Researcher: A target leucine, ringed by binder side chains, marks this site. The target is a TrpR-like protein, YerC/YecD, from the unclassified Parcubacteria group, and the binder is a 90-residue minibinder.

Target sequence: MPHLSKKSLRRKTFHRVSRDLIAMISGLESQREIKTFLTELLTPTERVMLAKRLAIIFMLKKNYSFETVWRTLKVSPSTVARFWKQTKTHSFHTISRRISNSLLAGMPPMNPRQAKRLYPYKRKQKSKLHREF

Starting binder: MSKKEEAIEAMKEIAKKIEEKHPGLGAKELIEKLEKLEANPNPSDEEVNEAILEIMGLQLEASEVMSEEEKKEMRKELKEKYRKIYRALD

The two are predicted to dock like this:
Amino acid sequence: MPHLSKKSLRRKTFHRVSRDLIAMISGLESQREIKTFLTELLTPTERVMLAKRLAIIFMLKKNYSFETVWRTLKVSPSTVARFWKQTKTHSFHTISRRISNSLLAGMPPMNPRQAKRLYPYKRKQKSKLHREF
Amino acid sequence: MSKKEEAIEAMKEIAKKIEEKHPGLGAKELIEKLEKLEANPNPSDEEVNEAILEIMGLQLEASEVMSEEEKKEMRKELKEKYRKIYRALD
């Protein structure tokens, strides 16, 4: 019995679950409540992954090199490239507005050579920074 | 004044302003670290770069507690201070 109703029910359930998640988040009133909610809902690995994804967007908007981004955040080069493509399609317009409203918006763009010097790629220095991050 | 010395002083100015307006964000600890770097006649590139990353992190935290007017005013000062900070990376 092939039918769209089984696929349609899964889509309906997904939409309802997604809407309920959004409604829950929208009701959080403080950073403490948000931190508690994320700690209860997500594993430590999931929380780190979300933080890293946001940091990739921050660093790309501030013109950091791909190498600096993936070395600093311990993410793959392909992940950085995928996010960079998304920054060009306006996929992150809400996040970009929040960045523009932060103190980071007051920083002039760092050119790629300055960013590379901030995160020099040497085996010894890379290992040290990697352990701290 | 060397490029590193200018960068350290600019970072201290940012951190002091944050500590004055919003104490308890870790700005005091960063100021102490920067004063130690300032006393070193030849700080390493790694030490200066670490401080640059720390001041950027502090600014992100401060953005969450500052009013829109505080952020607007502080952003005006950051452009010139970061020009000095970035010279340590030239």

Modeller: That leucine is Leu103, which meets the binder's third and fourth helices. Every structure and binding effect here comes from computation, not experiment. Each mutation is in the binder, and each mutant is built on and compared with the incumbent, the best design so far.

Researcher: What is the expected outcome of Asn49 to Gln, Glu64 to Leu and Lys79 to Leu?

Modeller: Binding is likely impaired. Asn49 hydrogen-bonds to the target backbone at Arg117 and Leu118, and a longer amide might spoil that fit. The mutant's placement is too uncertain to tell.

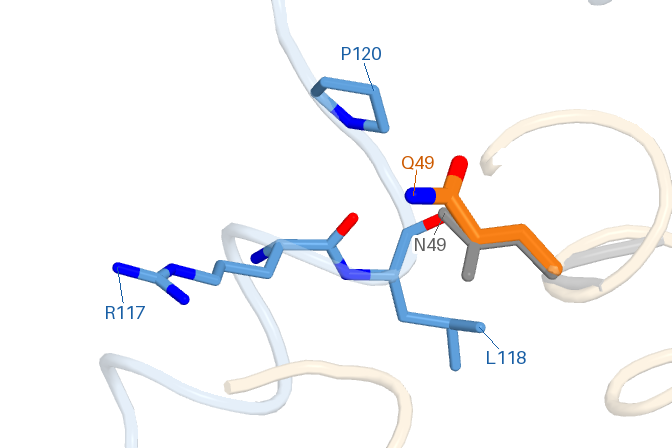
Asn49 to Gln, overlaid on the earlier pose near target Arg117 and Leu118, with the old side chain gray, the new orange and target residues blue. In every panel, a dashed line is a polar contact in that particular model; a bond that most other predictions lack is treated as absent in the text.

Researcher: Are Gln59 to Met, Tyr86 to Pro and Leu89 to Phe predicted to make a better binder?

Modeller: Yes, predicted far better, and this becomes the incumbent. Gln59 touches only target Leu103, while methionine also reaches Leu104 and Met107, plausibly suiting that greasy patch. Positions 86 and 89 give up their contacts around target Met110 and Gln114. The pose shifts, bringing binder Leu53 onto target Met59 and Leu73. No single mutation can take the credit.

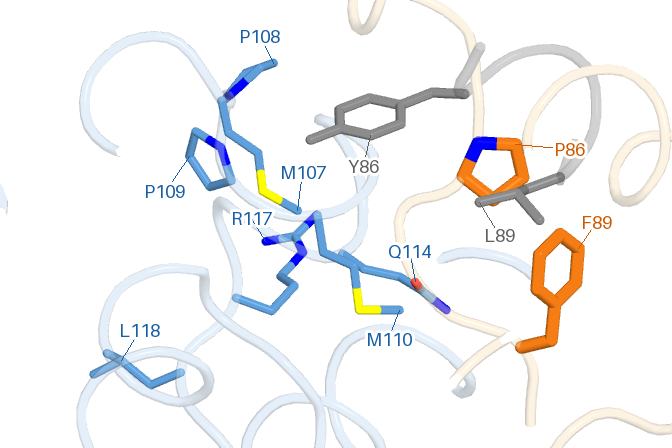
Tyr86 to Pro and Leu89 to Phe near target Pro108, Met110 and Gln114.

Researcher: Before I order Glu61 to Ala with Ser63 to Ala, does the pair hurt?

Modeller: Yes, predicted binding suffers. Position 61 only grazes target Gln31 either way. Ala63 still touches target Ser102 but lacks the hydroxyl that bonds to the Leu103 backbone, the likelier cost.

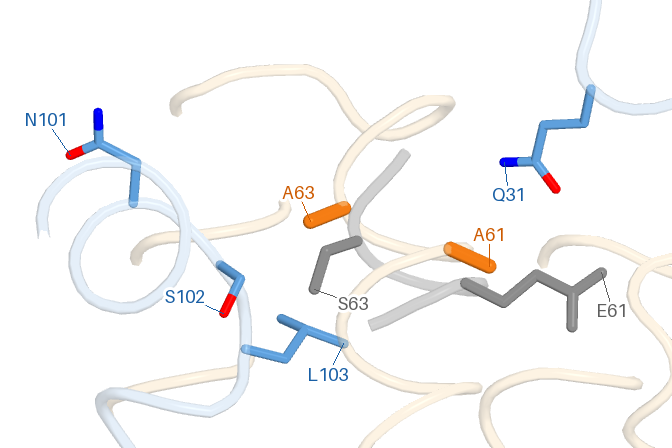
Ser63 to Ala and Glu61 to Ala near target Gln31, Ser102 and Leu103.

Researcher: Would Ser63 to Asp, Arg87 to Ala and Phe89 to Tyr lose grip?

Modeller: Yes, the modelled grip loosens greatly. Asp63 adds a salt bridge to target Arg98, but Ala87 loses arginine's backbone hydrogen bonds to target Tyr64, Pro108 and Pro109. The pose moves, Tyr89 meets target Pro109, and binder Lys71 and Leu78 leave Leu103.

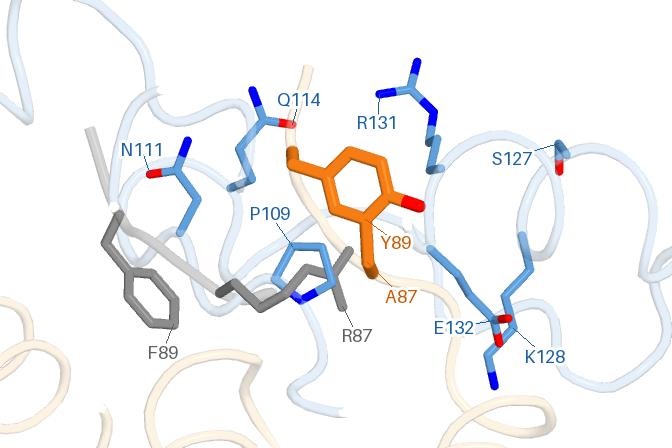
Arg87 to Ala and Phe89 to Tyr near target Pro109 and Asn111, with the old binder overlaid on the new pose.

Researcher: Are Glu64 to Val and Leu78 to Asn likely to make it stickier?

Modeller: No, likely far less sticky. Valine cannot keep the salt bridge to target Arg98, and polar Asn78 abandons leucine's packing on target Leu103 and Gly106. Either loss could matter.

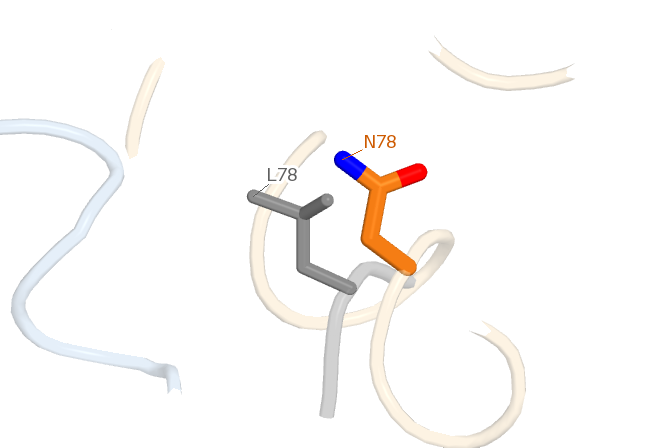
Leu78 to Asn, with the old binder overlaid on the new pose and no target residue close enough to draw.

Researcher: What do you expect from Lys16 to Arg, Glu64 to Asn and Arg83 to Lys?

Modeller: Binding is likely improved, so all three carry forward. Asn64 replaces the salt bridge to target Arg98 with a hydrogen bond, and binder Glu61 gains one to target Gln31. Positions 16 and 83 have no lasting contact before or after. A neutral polar group apparently suffices beside Arg98.

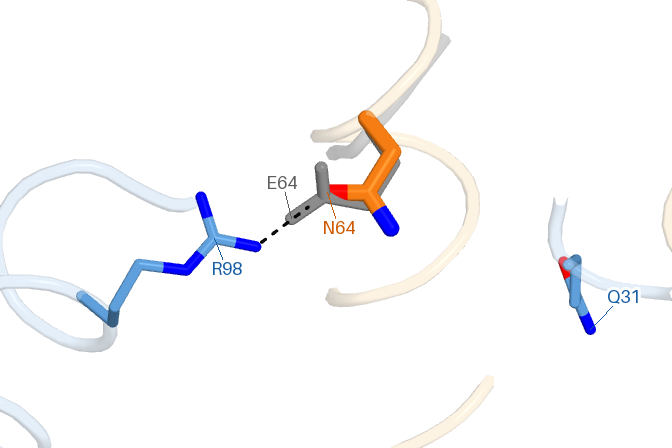
Glu64 to Asn near target Gln31 and Arg98.

Researcher: Do Glu46 to Asp, Arg75 to Lys and Glu77 to Leu give a better binder?

Modeller: No, predicted worse. The salt bridge from position 46 switches from target Lys74 to target Arg71. Lys75 keeps arginine's contact with target Leu103 but loses Ala105 and Gly106. Position 77 stays off the interface.

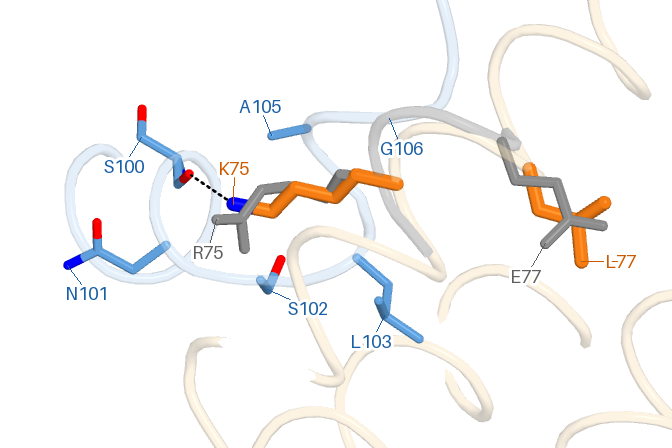
Arg75 to Lys and Glu77 to Leu near target Leu103, Ala105 and Gly106.

Researcher: Would I hurt binding by ordering Glu50 to Trp, Glu61 to Ser and Ser63 to Asp?

Modeller: Yes, predicted binding suffers badly. Trp50 adds packing on target Thr72 and Leu73, Ser61 still bonds to target Gln31, and Asp63 again pairs with target Arg98. Those contacts don't explain the drop, though binder Lys71 loses its bond to the target's Asn101 backbone, as in the earlier Asp63 mutant.

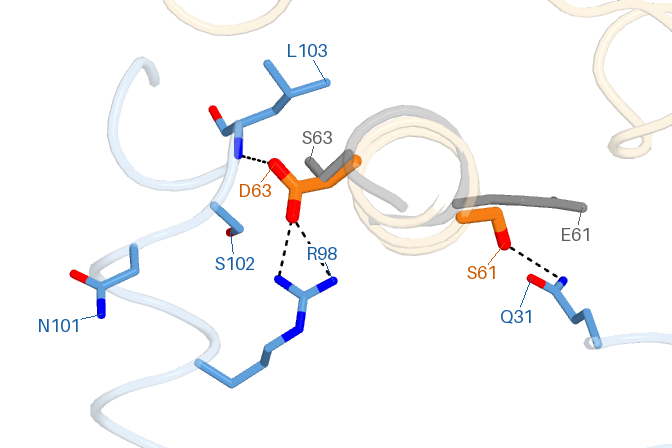
Ser63 to Asp and Glu61 to Ser near target Gln31, Arg98 and Leu103.

Researcher: Would the grip loosen with Glu46 to Arg, Arg87 to Met and Phe89 to Met?

Modeller: No, the computed grip stays about the same, and the incumbent stands. Arg46 puts a like charge beside target Lys74, Met87 trades target Met110 and Asn111 for Tyr64 and Met107, and position 89 remains marginal. Either these positions are tolerant or the effects cancel.

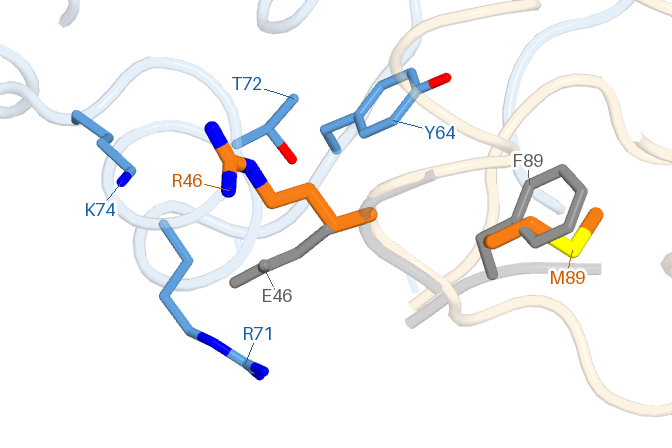
Glu46 to Arg and Phe89 to Met near target Tyr64, Thr72 and Lys74.

Researcher: Is it stickier with Leu53 to Phe, Asn64 to Ile and Met74 to Gln?

Modeller: No, likely much less sticky, with no reliable pose to inspect. Phenylalanine may crowd target Met59 and Leu73, isoleucine's side chain cannot hydrogen-bond to target Arg98, and glutamine is more polar than the methionine resting on target Leu103.

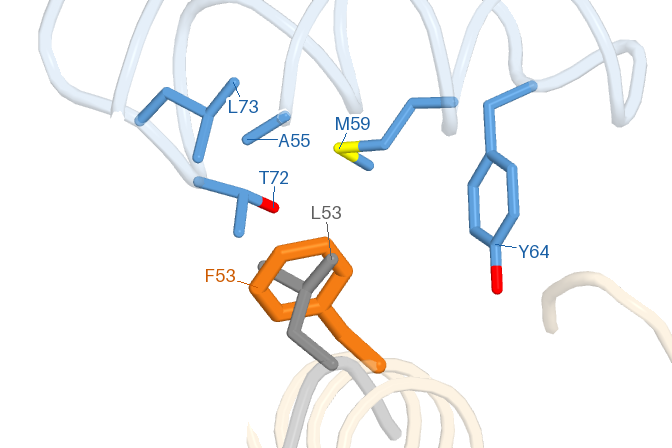
Leu53 to Phe near target Met59 and Leu73.

Researcher: What is the forecast for just Glu46 to Asp and Arg75 to Lys?

Modeller: Binding is likely impaired, so the earlier drop doesn't require Leu77. Asp46 again switches to target Arg71, Lys75 again loses target Ala105 and Gly106, and binder Asn49 leaves target Thr72.

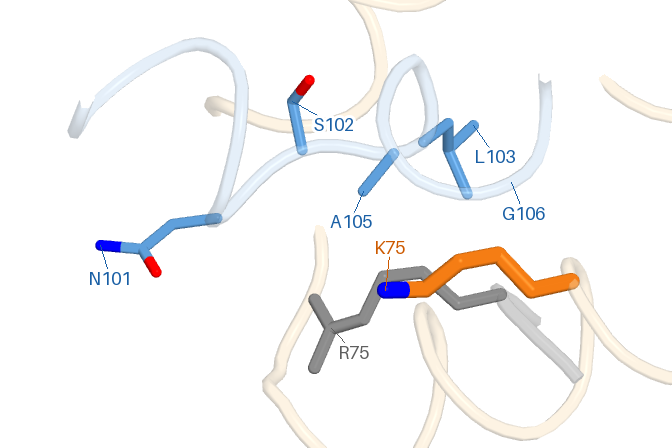
Arg75 to Lys near target Leu103, Ala105 and Gly106.

Researcher: Is Lys17 to Leu with Arg75 to Lys the better binder?

Modeller: Yes, predicted better, making it the incumbent. Position 17 has no steady contact either way, and Lys75 again keeps only target Leu103. Binder Asn49 gains a hydrogen bond to target Tyr64, and binder Tyr82 one to the Leu103 backbone, although binder Leu78 loses its packing. Lysine is evidently acceptable at 75, casting suspicion on Asp46, but Leu17 may be compensating indirectly.

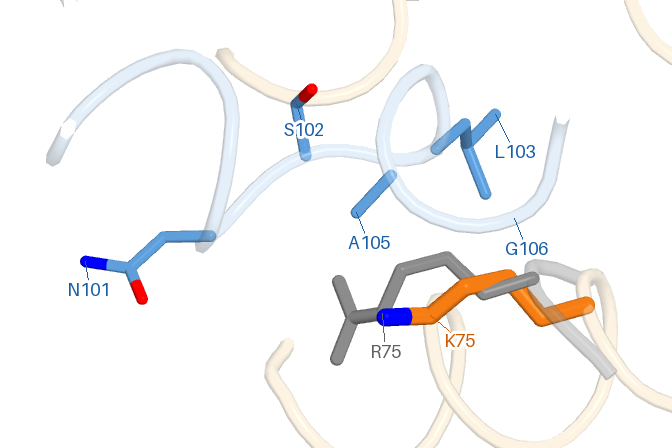
Arg75 to Lys beside target Ser102, Leu103 and Gly106.

Researcher: Before ordering Glu50 to Leu, Met56 to Asn and Phe89 to Tyr, should I expect harm?

Modeller: Yes, a large predicted loss. Met56 spans target Leu104 and Met107, whereas shorter, polar asparagine reaches only Leu104, probably a poor match for that nonpolar surface. Tyr89 leaves target Met110, position 50 stays marginal, and the pose shifts, breaking both newly gained hydrogen bonds.

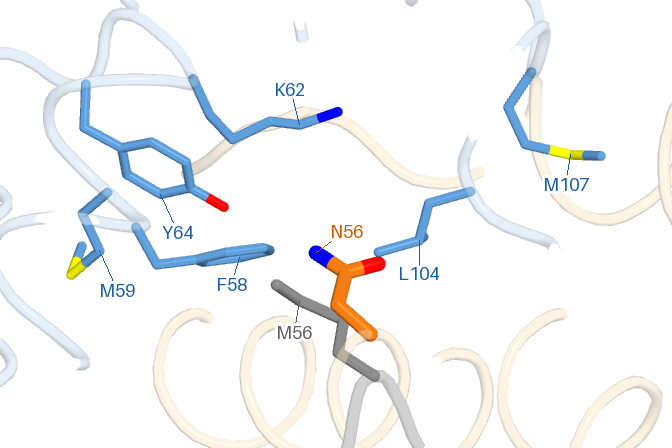
Met56 to Asn near target Phe58, Leu104 and Met107.

Researcher: Would Leu53 to Lys, Met59 to Ile and Ala62 to Arg cost grip?

Modeller: Yes, the predicted grip is far looser, and the binding arrangement is unresolved. Lysine may bring charge against target Met59, branched isoleucine may fit poorly at target Leu103 and Leu104, and arginine adds bulk where alanine just brushes Leu103.

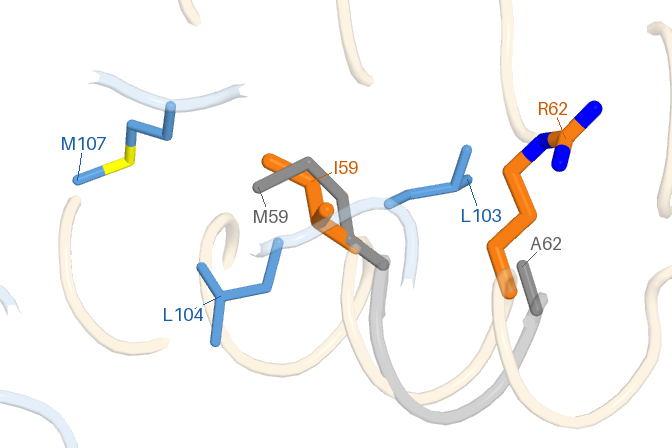
Met59 to Ile and Ala62 to Arg, overlaid on the earlier pose near target Leu103, Leu104 and Met107.

Researcher: Do Leu60 to Ile and Tyr82 to Ala make it stickier?

Modeller: No, likely far less sticky, and the mutant cannot be placed with confidence. Leu60 rests on target Phe58, where branching could matter. Alanine removes the ring that covers target Gly106 and Met107, along with its hydroxyl.

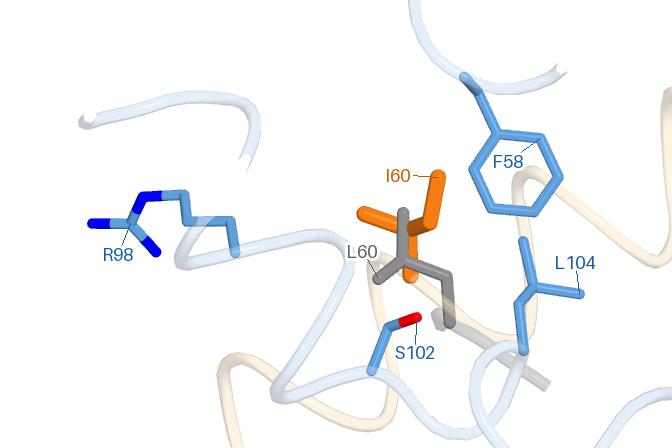
Leu60 to Ile near target Phe58 and Leu104.

Researcher: What is expected of Ile18 to Leu, Met59 to Ser and Tyr82 to Met?

Modeller: Binding is likely much impaired. Met82 keeps the packing on target Gly106 and Met107 but loses the bond to the Leu103 backbone. Ser59 still touches target Leu103 and Leu104, presumably covering less, while position 18 only skims Leu103 either way. The pose shifts too.

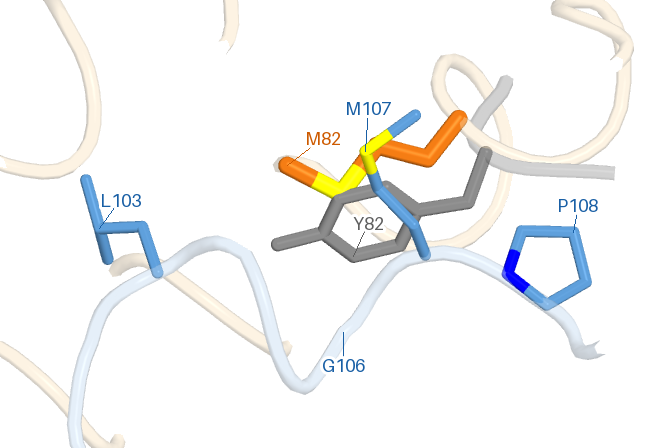
Tyr82 to Met near target Leu103, Gly106 and Met107.

Researcher: Are Asn49 to Asp, Met56 to Ile and Asn64 to Asp predicted to bind better?

Modeller: No, predicted far worse, despite salt bridges from Asp49 to target Arg113 and Asp64 to target Arg98. Ile56 trades target Met107 for Phe58, and the shifted pose loses hydrogen bonds to target Tyr64, Gln31 and the Leu103 backbone. Charge pairs apparently don't make up for that.

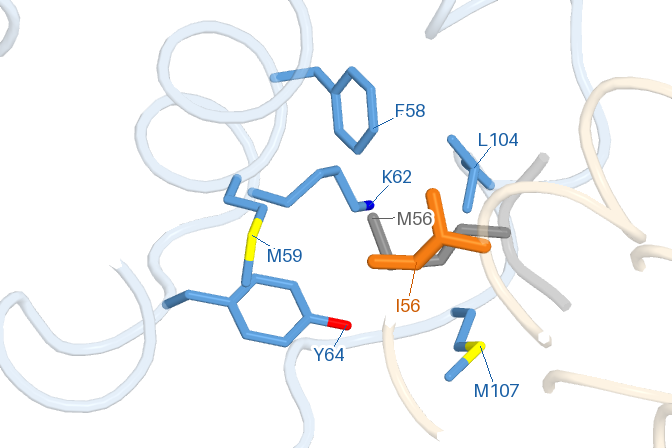
Met56 to Ile near target Phe58, Leu104 and Met107.

Researcher: Which design is best overall?

Modeller: The incumbent carrying Arg16, Leu17, Met59, Asn64, Lys75, Lys83, Pro86 and Phe89. It is predicted to bind far better than the start, with a confidently modelled interface.

Final binder: MSKKEEAIEAMKEIARLIEEKHPGLGAKELIEKLEKLEANPNPSDEEVNEAILEIMGLMLEASNVMSEEEKKEMKKELKEKYKKIPRAFD

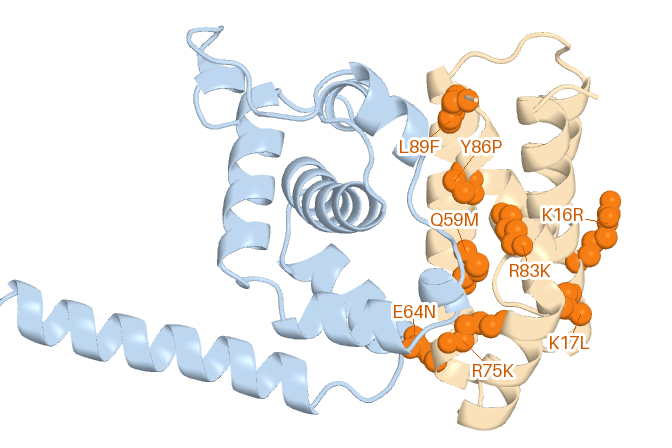
The final complex, with the target pale blue, the binder pale orange and side chains differing from the start as orange spheres.

Researcher: What does this target want from a binder?

Modeller: The predictions favor nonpolar cover for target Leu103, Leu104 and Met107, chiefly from binder methionines 56, 59, 66 and 74, helped by lysines 71 and 75. Binder Leu53 and Leu60 pack against target Met59 and Phe58, while binder Pro86 and Phe89 meet target Met110.

They also favor precise hydrogen bonds: binder Ser63 and Tyr82 to the Leu103 backbone, and binder Asn49, Glu61 and Asn64 to target Tyr64, Gln31 and Arg98 respectively.

They disfavor polar or branched replacements at binder positions 56 and 59, losing the tyrosine at 82, nonpolar residues at 64, and aspartate at 63 despite its salt bridge. These mutations all come in combinations, so each preference remains an inference.